Reshaping an antibody against a Bradyrhizobium DUF6894 protein

The target is a DUF6894 domain-containing protein from Bradyrhizobium, possibly just one domain of it. Its site joins an arginine-rich loop and strand to the beginning of a helix. All structures and binding outcomes here are computed, and none is measured.

Target: MSRFFFDLFFDRYVVLDPGGMLFEYPTSAAAAADELARHLLLMRSELRNSGSWIRVRDERRREVYRSSIDPDAAGGSTT

Starting antibody Fv: VH: QVQLQQSGTELVMPGASVKMSCKASGYTFTDYDIHWVKQRPGQGLEWIGSIYPDDGDTSHNEKFKGKATLTVDESSSTAYMQLSSLTSEDSAVYFCSRDGYEAYAMEYWGQGTSVTVSS VL: DIVLTQSPAILSVSPGERVSFSCRASQNLRNLLHWYQQRTNESPRLIIKYANQLLSGIPSRFSGSGSGTDFTLSINSVESEDIADYYCQQSGGDPLTFGGGTKLELK

Numbering is sequential along each chain. Binder residues carry VH or VL, and all others are the target's.

1. Q: VH Asp33 forms salt bridges with Arg60 and Arg62, while VH Tyr101 and VH Tyr104 only graze the strand. Is binding better after VH D33T, Y101R and Y104I?

A: Far better, the prediction says, and this mutant becomes the running best. VH Thr33 hydrogen-bonds to Arg60, as do VH Ser50 and the VH Asp57 backbone. VH Ile104 packs against Arg62 and Val64, and VH Arg101 bonds backbone to backbone with Glu63. Closer fit may outweigh placing its positive charge near Arg61, though no swap earns the credit alone.

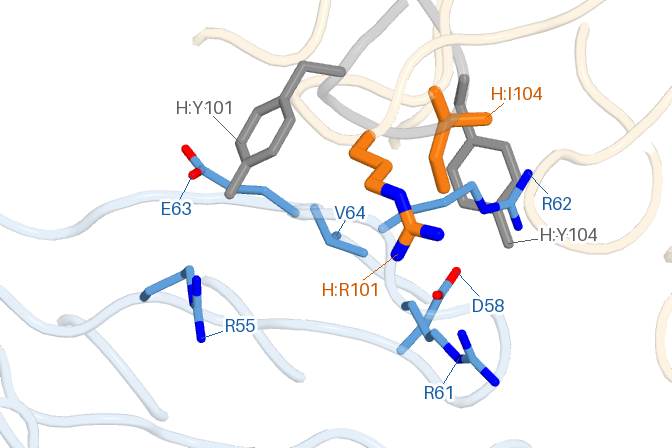
VH Y104I and Y101R near Arg61, Arg62, Glu63 and Val64, with old side chains gray, new ones orange and target residues blue. These views use one predicted model apiece and draw its polar contacts as dashes; only those that persist from model to model count as bonds in the text.

2. Q: VH Thr33 bonds to Arg60, VH Gly100 brushes Arg62, and VL Leu32 rests against Pro26, Thr27 and Tyr65. What happens with VH T33S, VH G100H and VL L32Q?

A: Predicted binding gets much weaker, and no reliable pose emerges. Polar glutamine may suit that largely nonpolar patch poorly, or histidine may crowd the loop.

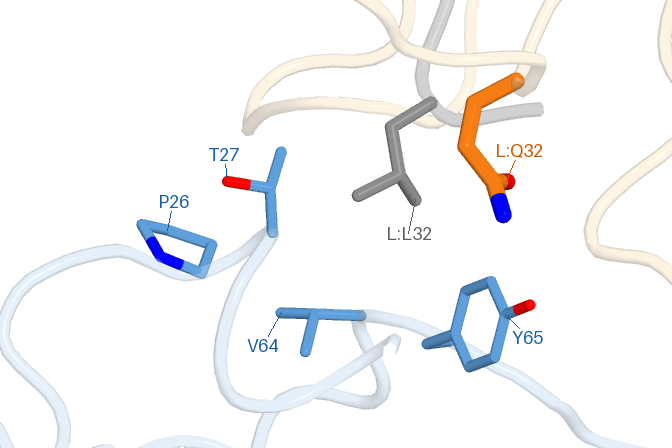
VL L32Q beside Pro26, Thr27 and Tyr65.

3. Q: Do VH T33E, VH S59Y and VL L32N help or harm? They change the same threonine and leucine, plus a serine grazing Arg60.

A: They harm predicted binding badly, leaving the placement uncertain. Again a polar amide replaces leucine, although the larger side chains near Arg60 could also be responsible.

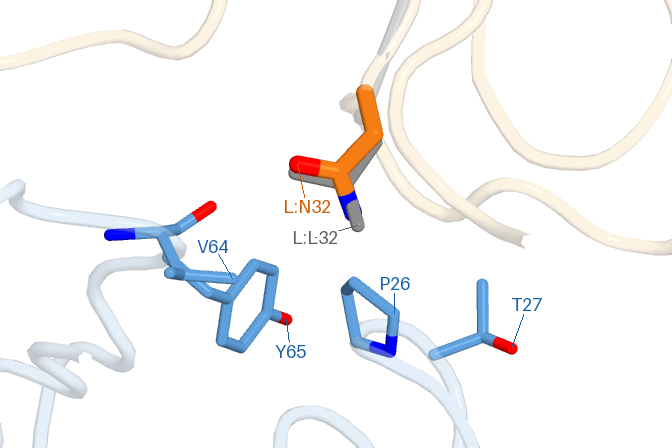
VL L32N near Pro26, Thr27 and Tyr65, overlaid on the earlier pose.

4. Q: VH Tyr52 leans on Arg60, and VL Ser91 skims Pro26. Are VH Y52W and VL S91M a help or a hindrance?

A: A serious hindrance in the model, which finds no convincing complex. Both add bulk, perhaps more than fits.

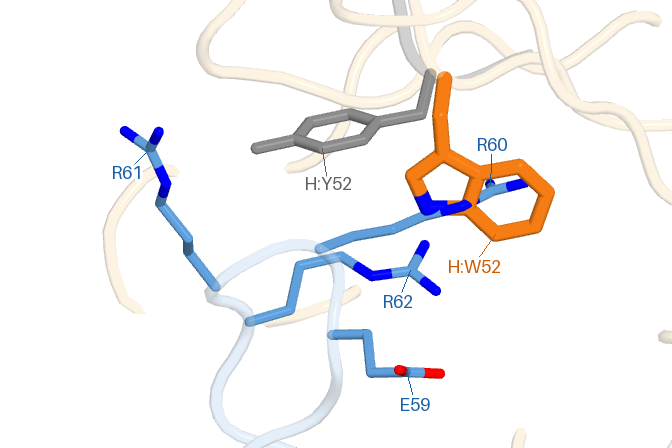
VH Y52W near Arg60 and Arg61, overlaid on the earlier pose.

5. Q: VH Thr33 holds Arg60, and the VL Gly92 backbone hydrogen-bonds to Thr27. Which binds more strongly, the running best or a mutant with VH T33D and VL G92A?

A: The running best, by a wide predicted margin. The mutant has no dependable pose. Since the starting design docks with VH Asp33, suspicion leans toward alanine, whose methyl could obstruct the close backbone approach.

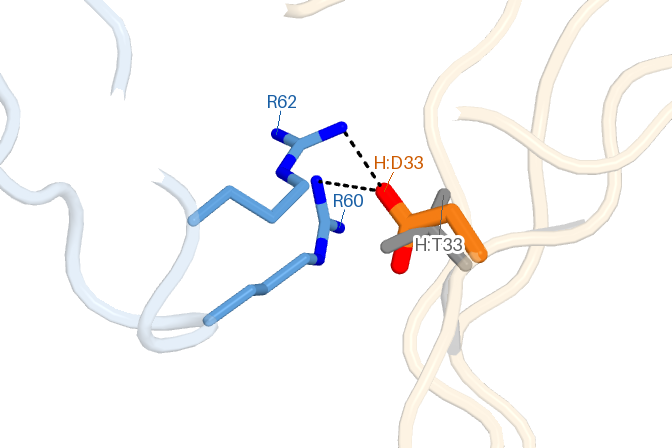
VH T33D beside Arg60 and Arg62.

6. Q: VL Arg30 lies along Ala30, Ala31 and Tyr65 and pairs with Asp34, while VL Gly92 holds Thr27. Would VL R30A with G92A mature affinity?

A: No, predicted affinity erodes sharply, and the pose becomes unreliable. Alanine supplies neither arginine's reach nor its charge, but the glycine swap is also suspect.

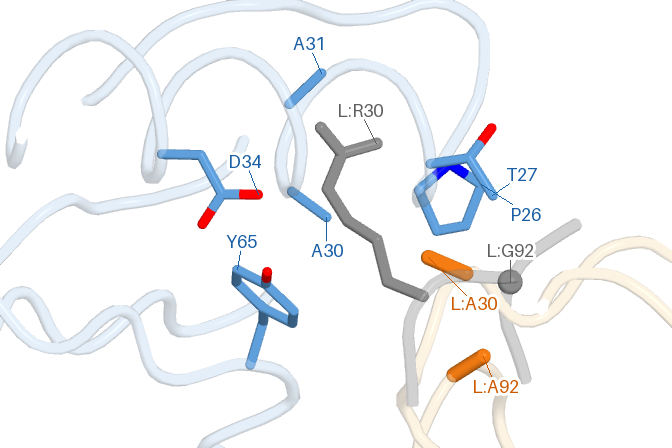
VL R30A and G92A near Thr27, Ala31, Asp34 and Tyr65.

7. Q: VH Glu102 grazes Glu63, and VL Leu32 covers Pro26, Thr27 and Tyr65. Is binding better after VH E102Q and VL L32I?

A: No, it is predicted to be worse. Both new residues keep the old contacts, so the local chemistry explains little. Elsewhere, VH Ser50 and the VH Asp57 backbone release Arg60, and new hydrogen bonds from VH Thr33 and VH Arg101 apparently fail to compensate.

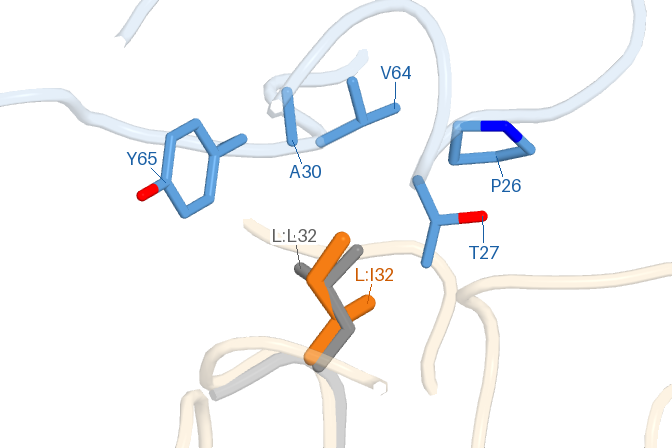
VL L32I beside Pro26, Thr27 and Tyr65.

8. Q: VH Arg101 and VL Tyr50 bond to the Glu63 backbone, and VH Ile104 sits against Arg62 and Val64. What happens with VH R101D, VH I104W and VL Y50T?

A: Modelled binding falls steeply. The aspartate and tryptophan hardly reach the target, the threonine makes no lasting contact, and hydrogen bonds to Arg60 disappear. VH Ala103 picks up Glu63, but the overall fit seems looser. Adding an acid near arginines is evidently no guarantee.

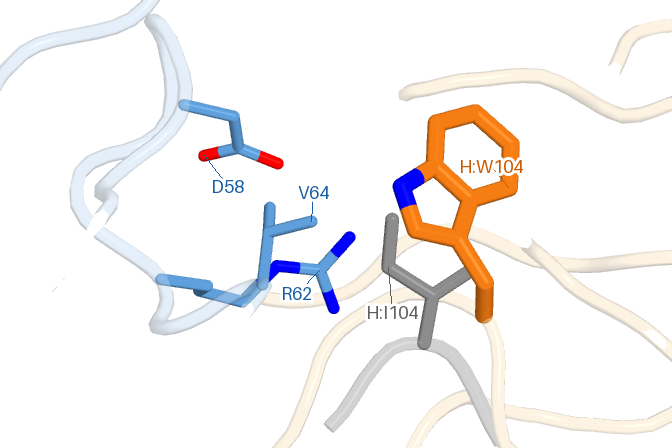
VH I104W near Asp58, Arg62 and Val64.

9. Q: VH Asp99 pairs with Arg62, which VH Gly100 just brushes. Do VH D99G and G100Y help or harm?

A: They do great harm in the prediction, with no trustworthy pose. Losing the counter-charge to Arg62 is one plausible cause, and crowding by tyrosine another.

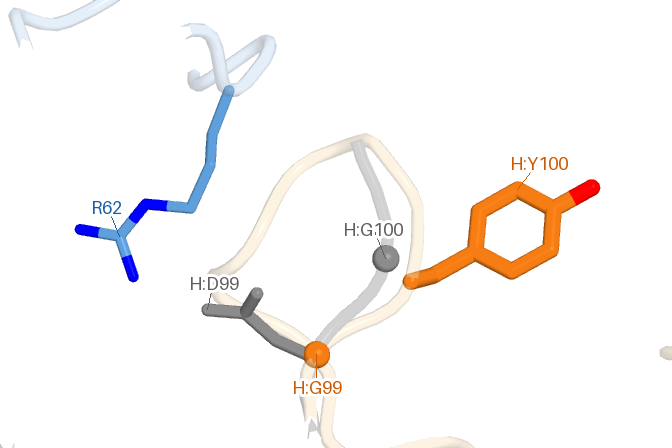
VH D99G and G100Y near Arg62, overlaid on the earlier pose.

10. Q: VH Arg101 and VL Tyr50 hold the Glu63 backbone, the tyrosine also touching Val64. What is the verdict on VH R101T with VL Y50T?

A: A major predicted hindrance, and the docking is uncertain. As in mutant 8, threonine may be too short to replace tyrosine, but both mutants also lose VH Arg101.

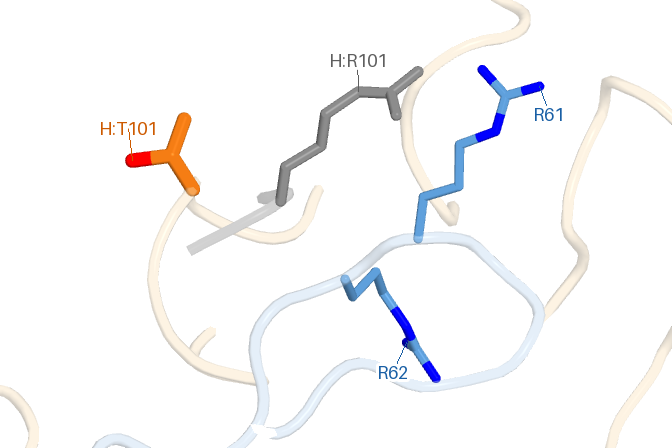
VH R101T beside Arg61 and Arg62.

11. Q: VH Tyr52 meets Arg60, and VL Arg30 pairs with Asp34. How do VH Y52D and VL R30K rank against the running best?

A: Far below it in predicted binding, without a settled pose. Both charges look suitable, so the missing aromatic ring or arginine's flat, hydrogen-bonding tip may matter.

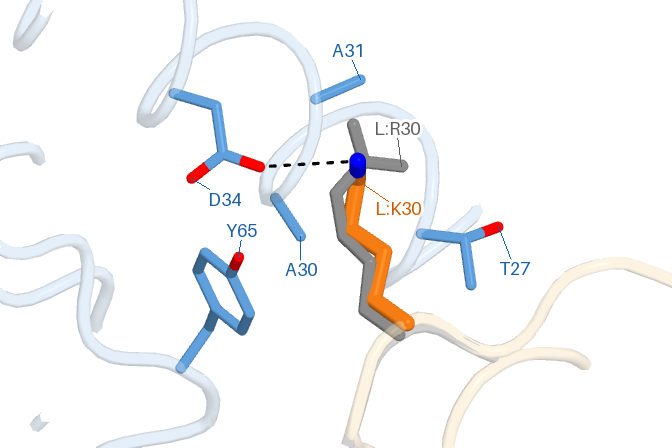
VL R30K near Ala31, Asp34 and Tyr65.

12. Q: VH Asp99 and VL Arg30 form salt bridges with Arg62 and Asp34, respectively. Would VH D99P with VL R30S mature affinity?

A: No, computed affinity drops heavily, and no credible complex forms. Neither replacement is charged, and proline may also distort the loop.

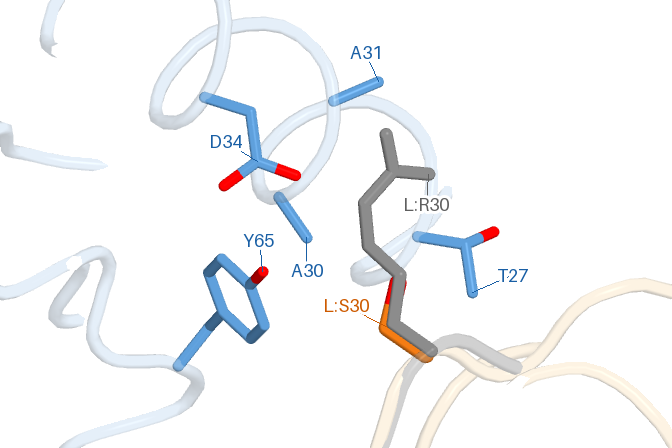
VL R30S near Ala31, Asp34 and Tyr65, overlaid on the earlier pose.

13. Q: VH Glu107 has no consistent target contact, and VL Asp94 skims Tyr25. Is binding better after VH E107D and VL D94N?

A: Better, yes, as predicted, and both join the running best. VL Asn94 lightly touches Glu24 and Tyr25, while VH Asp107 stays clear. VH Asp99 and VH Arg101 now pack against Arg62. Removing a negative charge near Glu24 may help, though neither swap is tested alone.

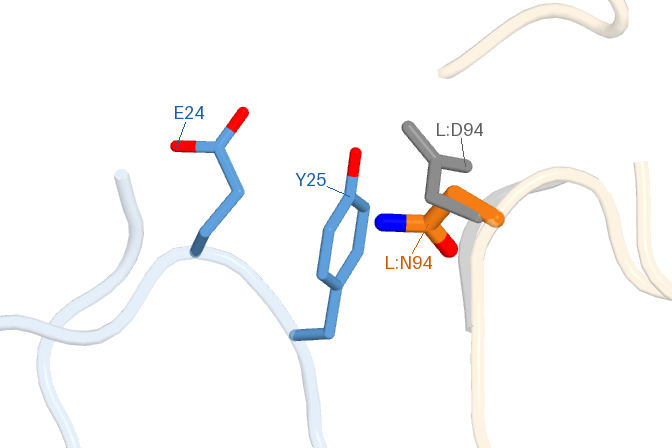
VL D94N beside Glu24 and Tyr25.

14. Q: VH Thr58 grazes Arg60, VL Asn31 rests on Tyr65, and VL Gly93 brushes Tyr25 and Pro26. What happens with VH T58D, VL N31S and VL G93Y?

A: Predicted binding gets weaker. VL Tyr93 packs against Tyr25 and bonds to Thr27, but VH Asp58 still only grazes Arg60. VL Ser31 scarcely reaches Tyr65, and VL Arg30 leaves it. Although VL Tyr50 steps in, those losses may outweigh the gains.

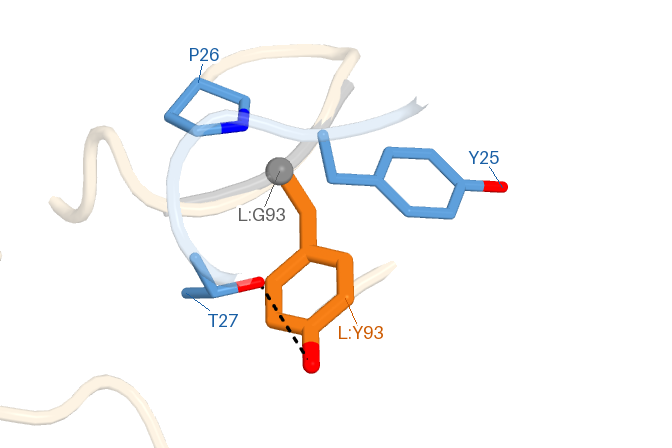
VL G93Y beside Tyr25, Pro26 and Thr27.

15. Q: VH Thr33 holds Arg60, VH Arg101 lines Arg61 through Glu63, and VL Arg30 pairs with Asp34. Do VH T33D, VH R101G and VL R30A help or harm?

A: They harm modelled binding severely, and the placement is doubtful. Stripping both arginines probably removes support on the strand and helix together.

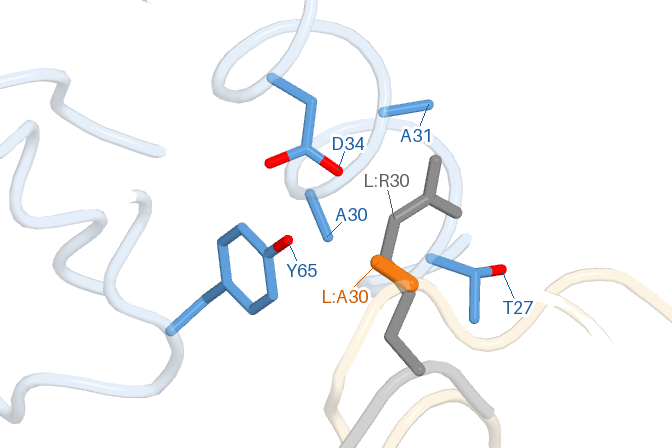
VL R30A near Ala31, Asp34 and Tyr65.

16. Q: VH Thr33 bonds to Arg60, and VL Gly92 to Thr27. Are VH T33E and VL G92W a help or a hindrance?

A: A large hindrance by prediction, with no secure pose. Tryptophan may block the backbone approach, as alanine might, though the glutamate is also suspect.

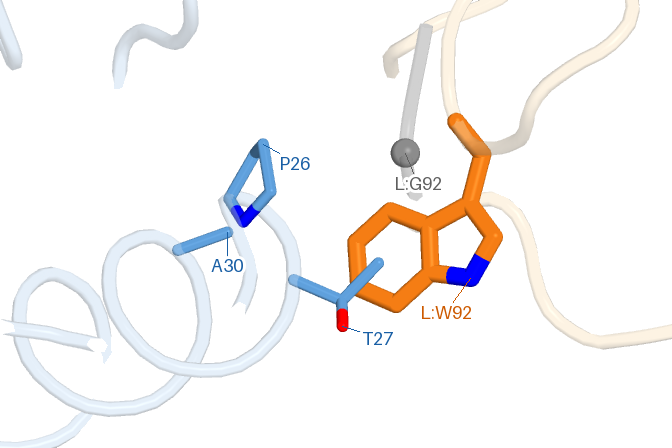
VL G92W near Pro26, Thr27 and Ala30.

17. Q: VH Ala103 skims Glu63, and VL Ser91 skims Pro26. Which binds more strongly, the running best or a mutant with VH A103G and VL S91G?

A: The mutant is predicted stronger and becomes the running best. VH Gly103 bonds backbone to backbone with Glu63, while VL Gly91 still only brushes Pro26. Packing appears between VH Asp31 and Arg61, VH Ile104 and Pro26, and VL Asn94 and Tyr25, though VL Leu32 and VH Asp99 lose some. Together, the glycines may let the loops settle closer.

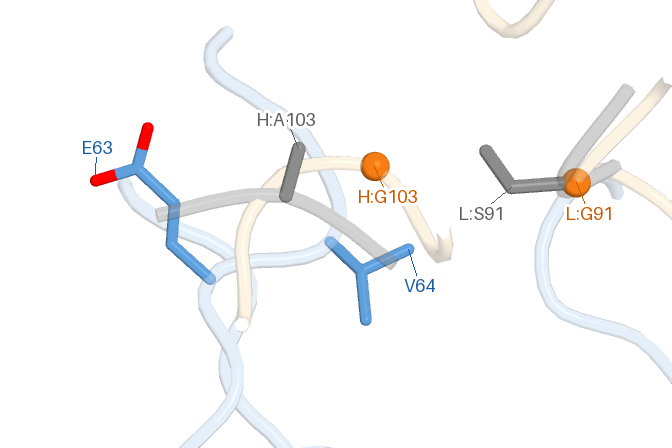
VH A103G and VL S91G, with Glu63 and Val64.

18. Q: VH Asp57 and VH Asp99 form salt bridges with Arg60 and Arg62, respectively. Would VH D57T with D99N mature affinity?

A: No, predicted affinity erodes. Both replacements hydrogen-bond to the same arginines, but VH Thr33 loses Arg60. Neutral partners probably hold these charges less firmly than acids do.

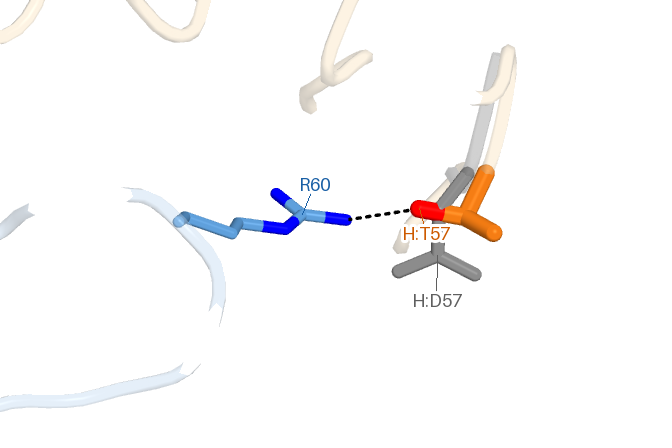
VH D57T beside Arg60.

The overall best is mutant 17, carrying VH D33T, Y101R, A103G, Y104I and E107D with VL S91G and D94N. Its modelled interface is confident, and its predicted binding far exceeds the starting design's.

Final design: VH: QVQLQQSGTELVMPGASVKMSCKASGYTFTDYTIHWVKQRPGQGLEWIGSIYPDDGDTSHNEKFKGKATLTVDESSSTAYMQLSSLTSEDSAVYFCSRDGREGIAMDYWGQGTSVTVSS VL: DIVLTQSPAILSVSPGERVSFSCRASQNLRNLLHWYQQRTNESPRLIIKYANQLLSGIPSRFSGSGSGTDFTLSINSVESEDIADYYCQQGGGNPLTFGGGTKLELK

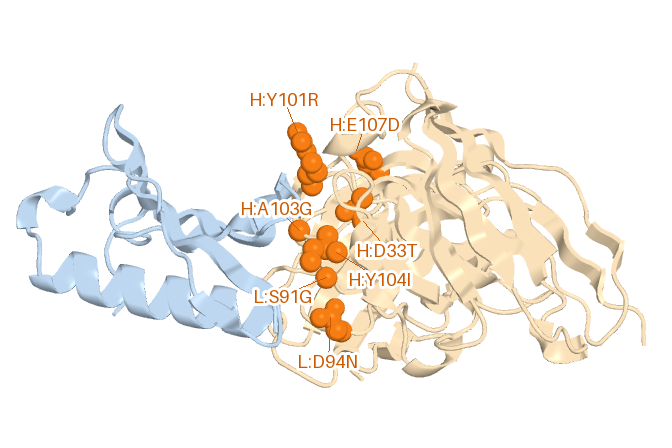
The final complex, with the target pale blue, the binder pale orange and changed side chains as orange spheres.

What does this target want? Because the swaps come in groups, each preference is an inference. Around Arg60 to Arg62, the predictions favor acids at VH 31, 57 and 99, small hydroxyl residues at VH 33 and 50, and tyrosine at VH 52. Along the strand, they favor backbone bonds to Glu63 from VH Arg101 and VH Gly103, supported by aliphatic VH Ile104 and the long reach of VL Tyr50.

On the helix side, they favor VL Arg30 for Asp34, VL Asn31 against Tyr65, nonpolar VL Leu32 on Pro26, glycines at VL 91 and 92, and neutral VL Asn94 near Glu24. They argue against removing the established salt bridges, making VL 32 polar, adding bulk at those glycines or VH Gly100, and introducing acids on charge alone.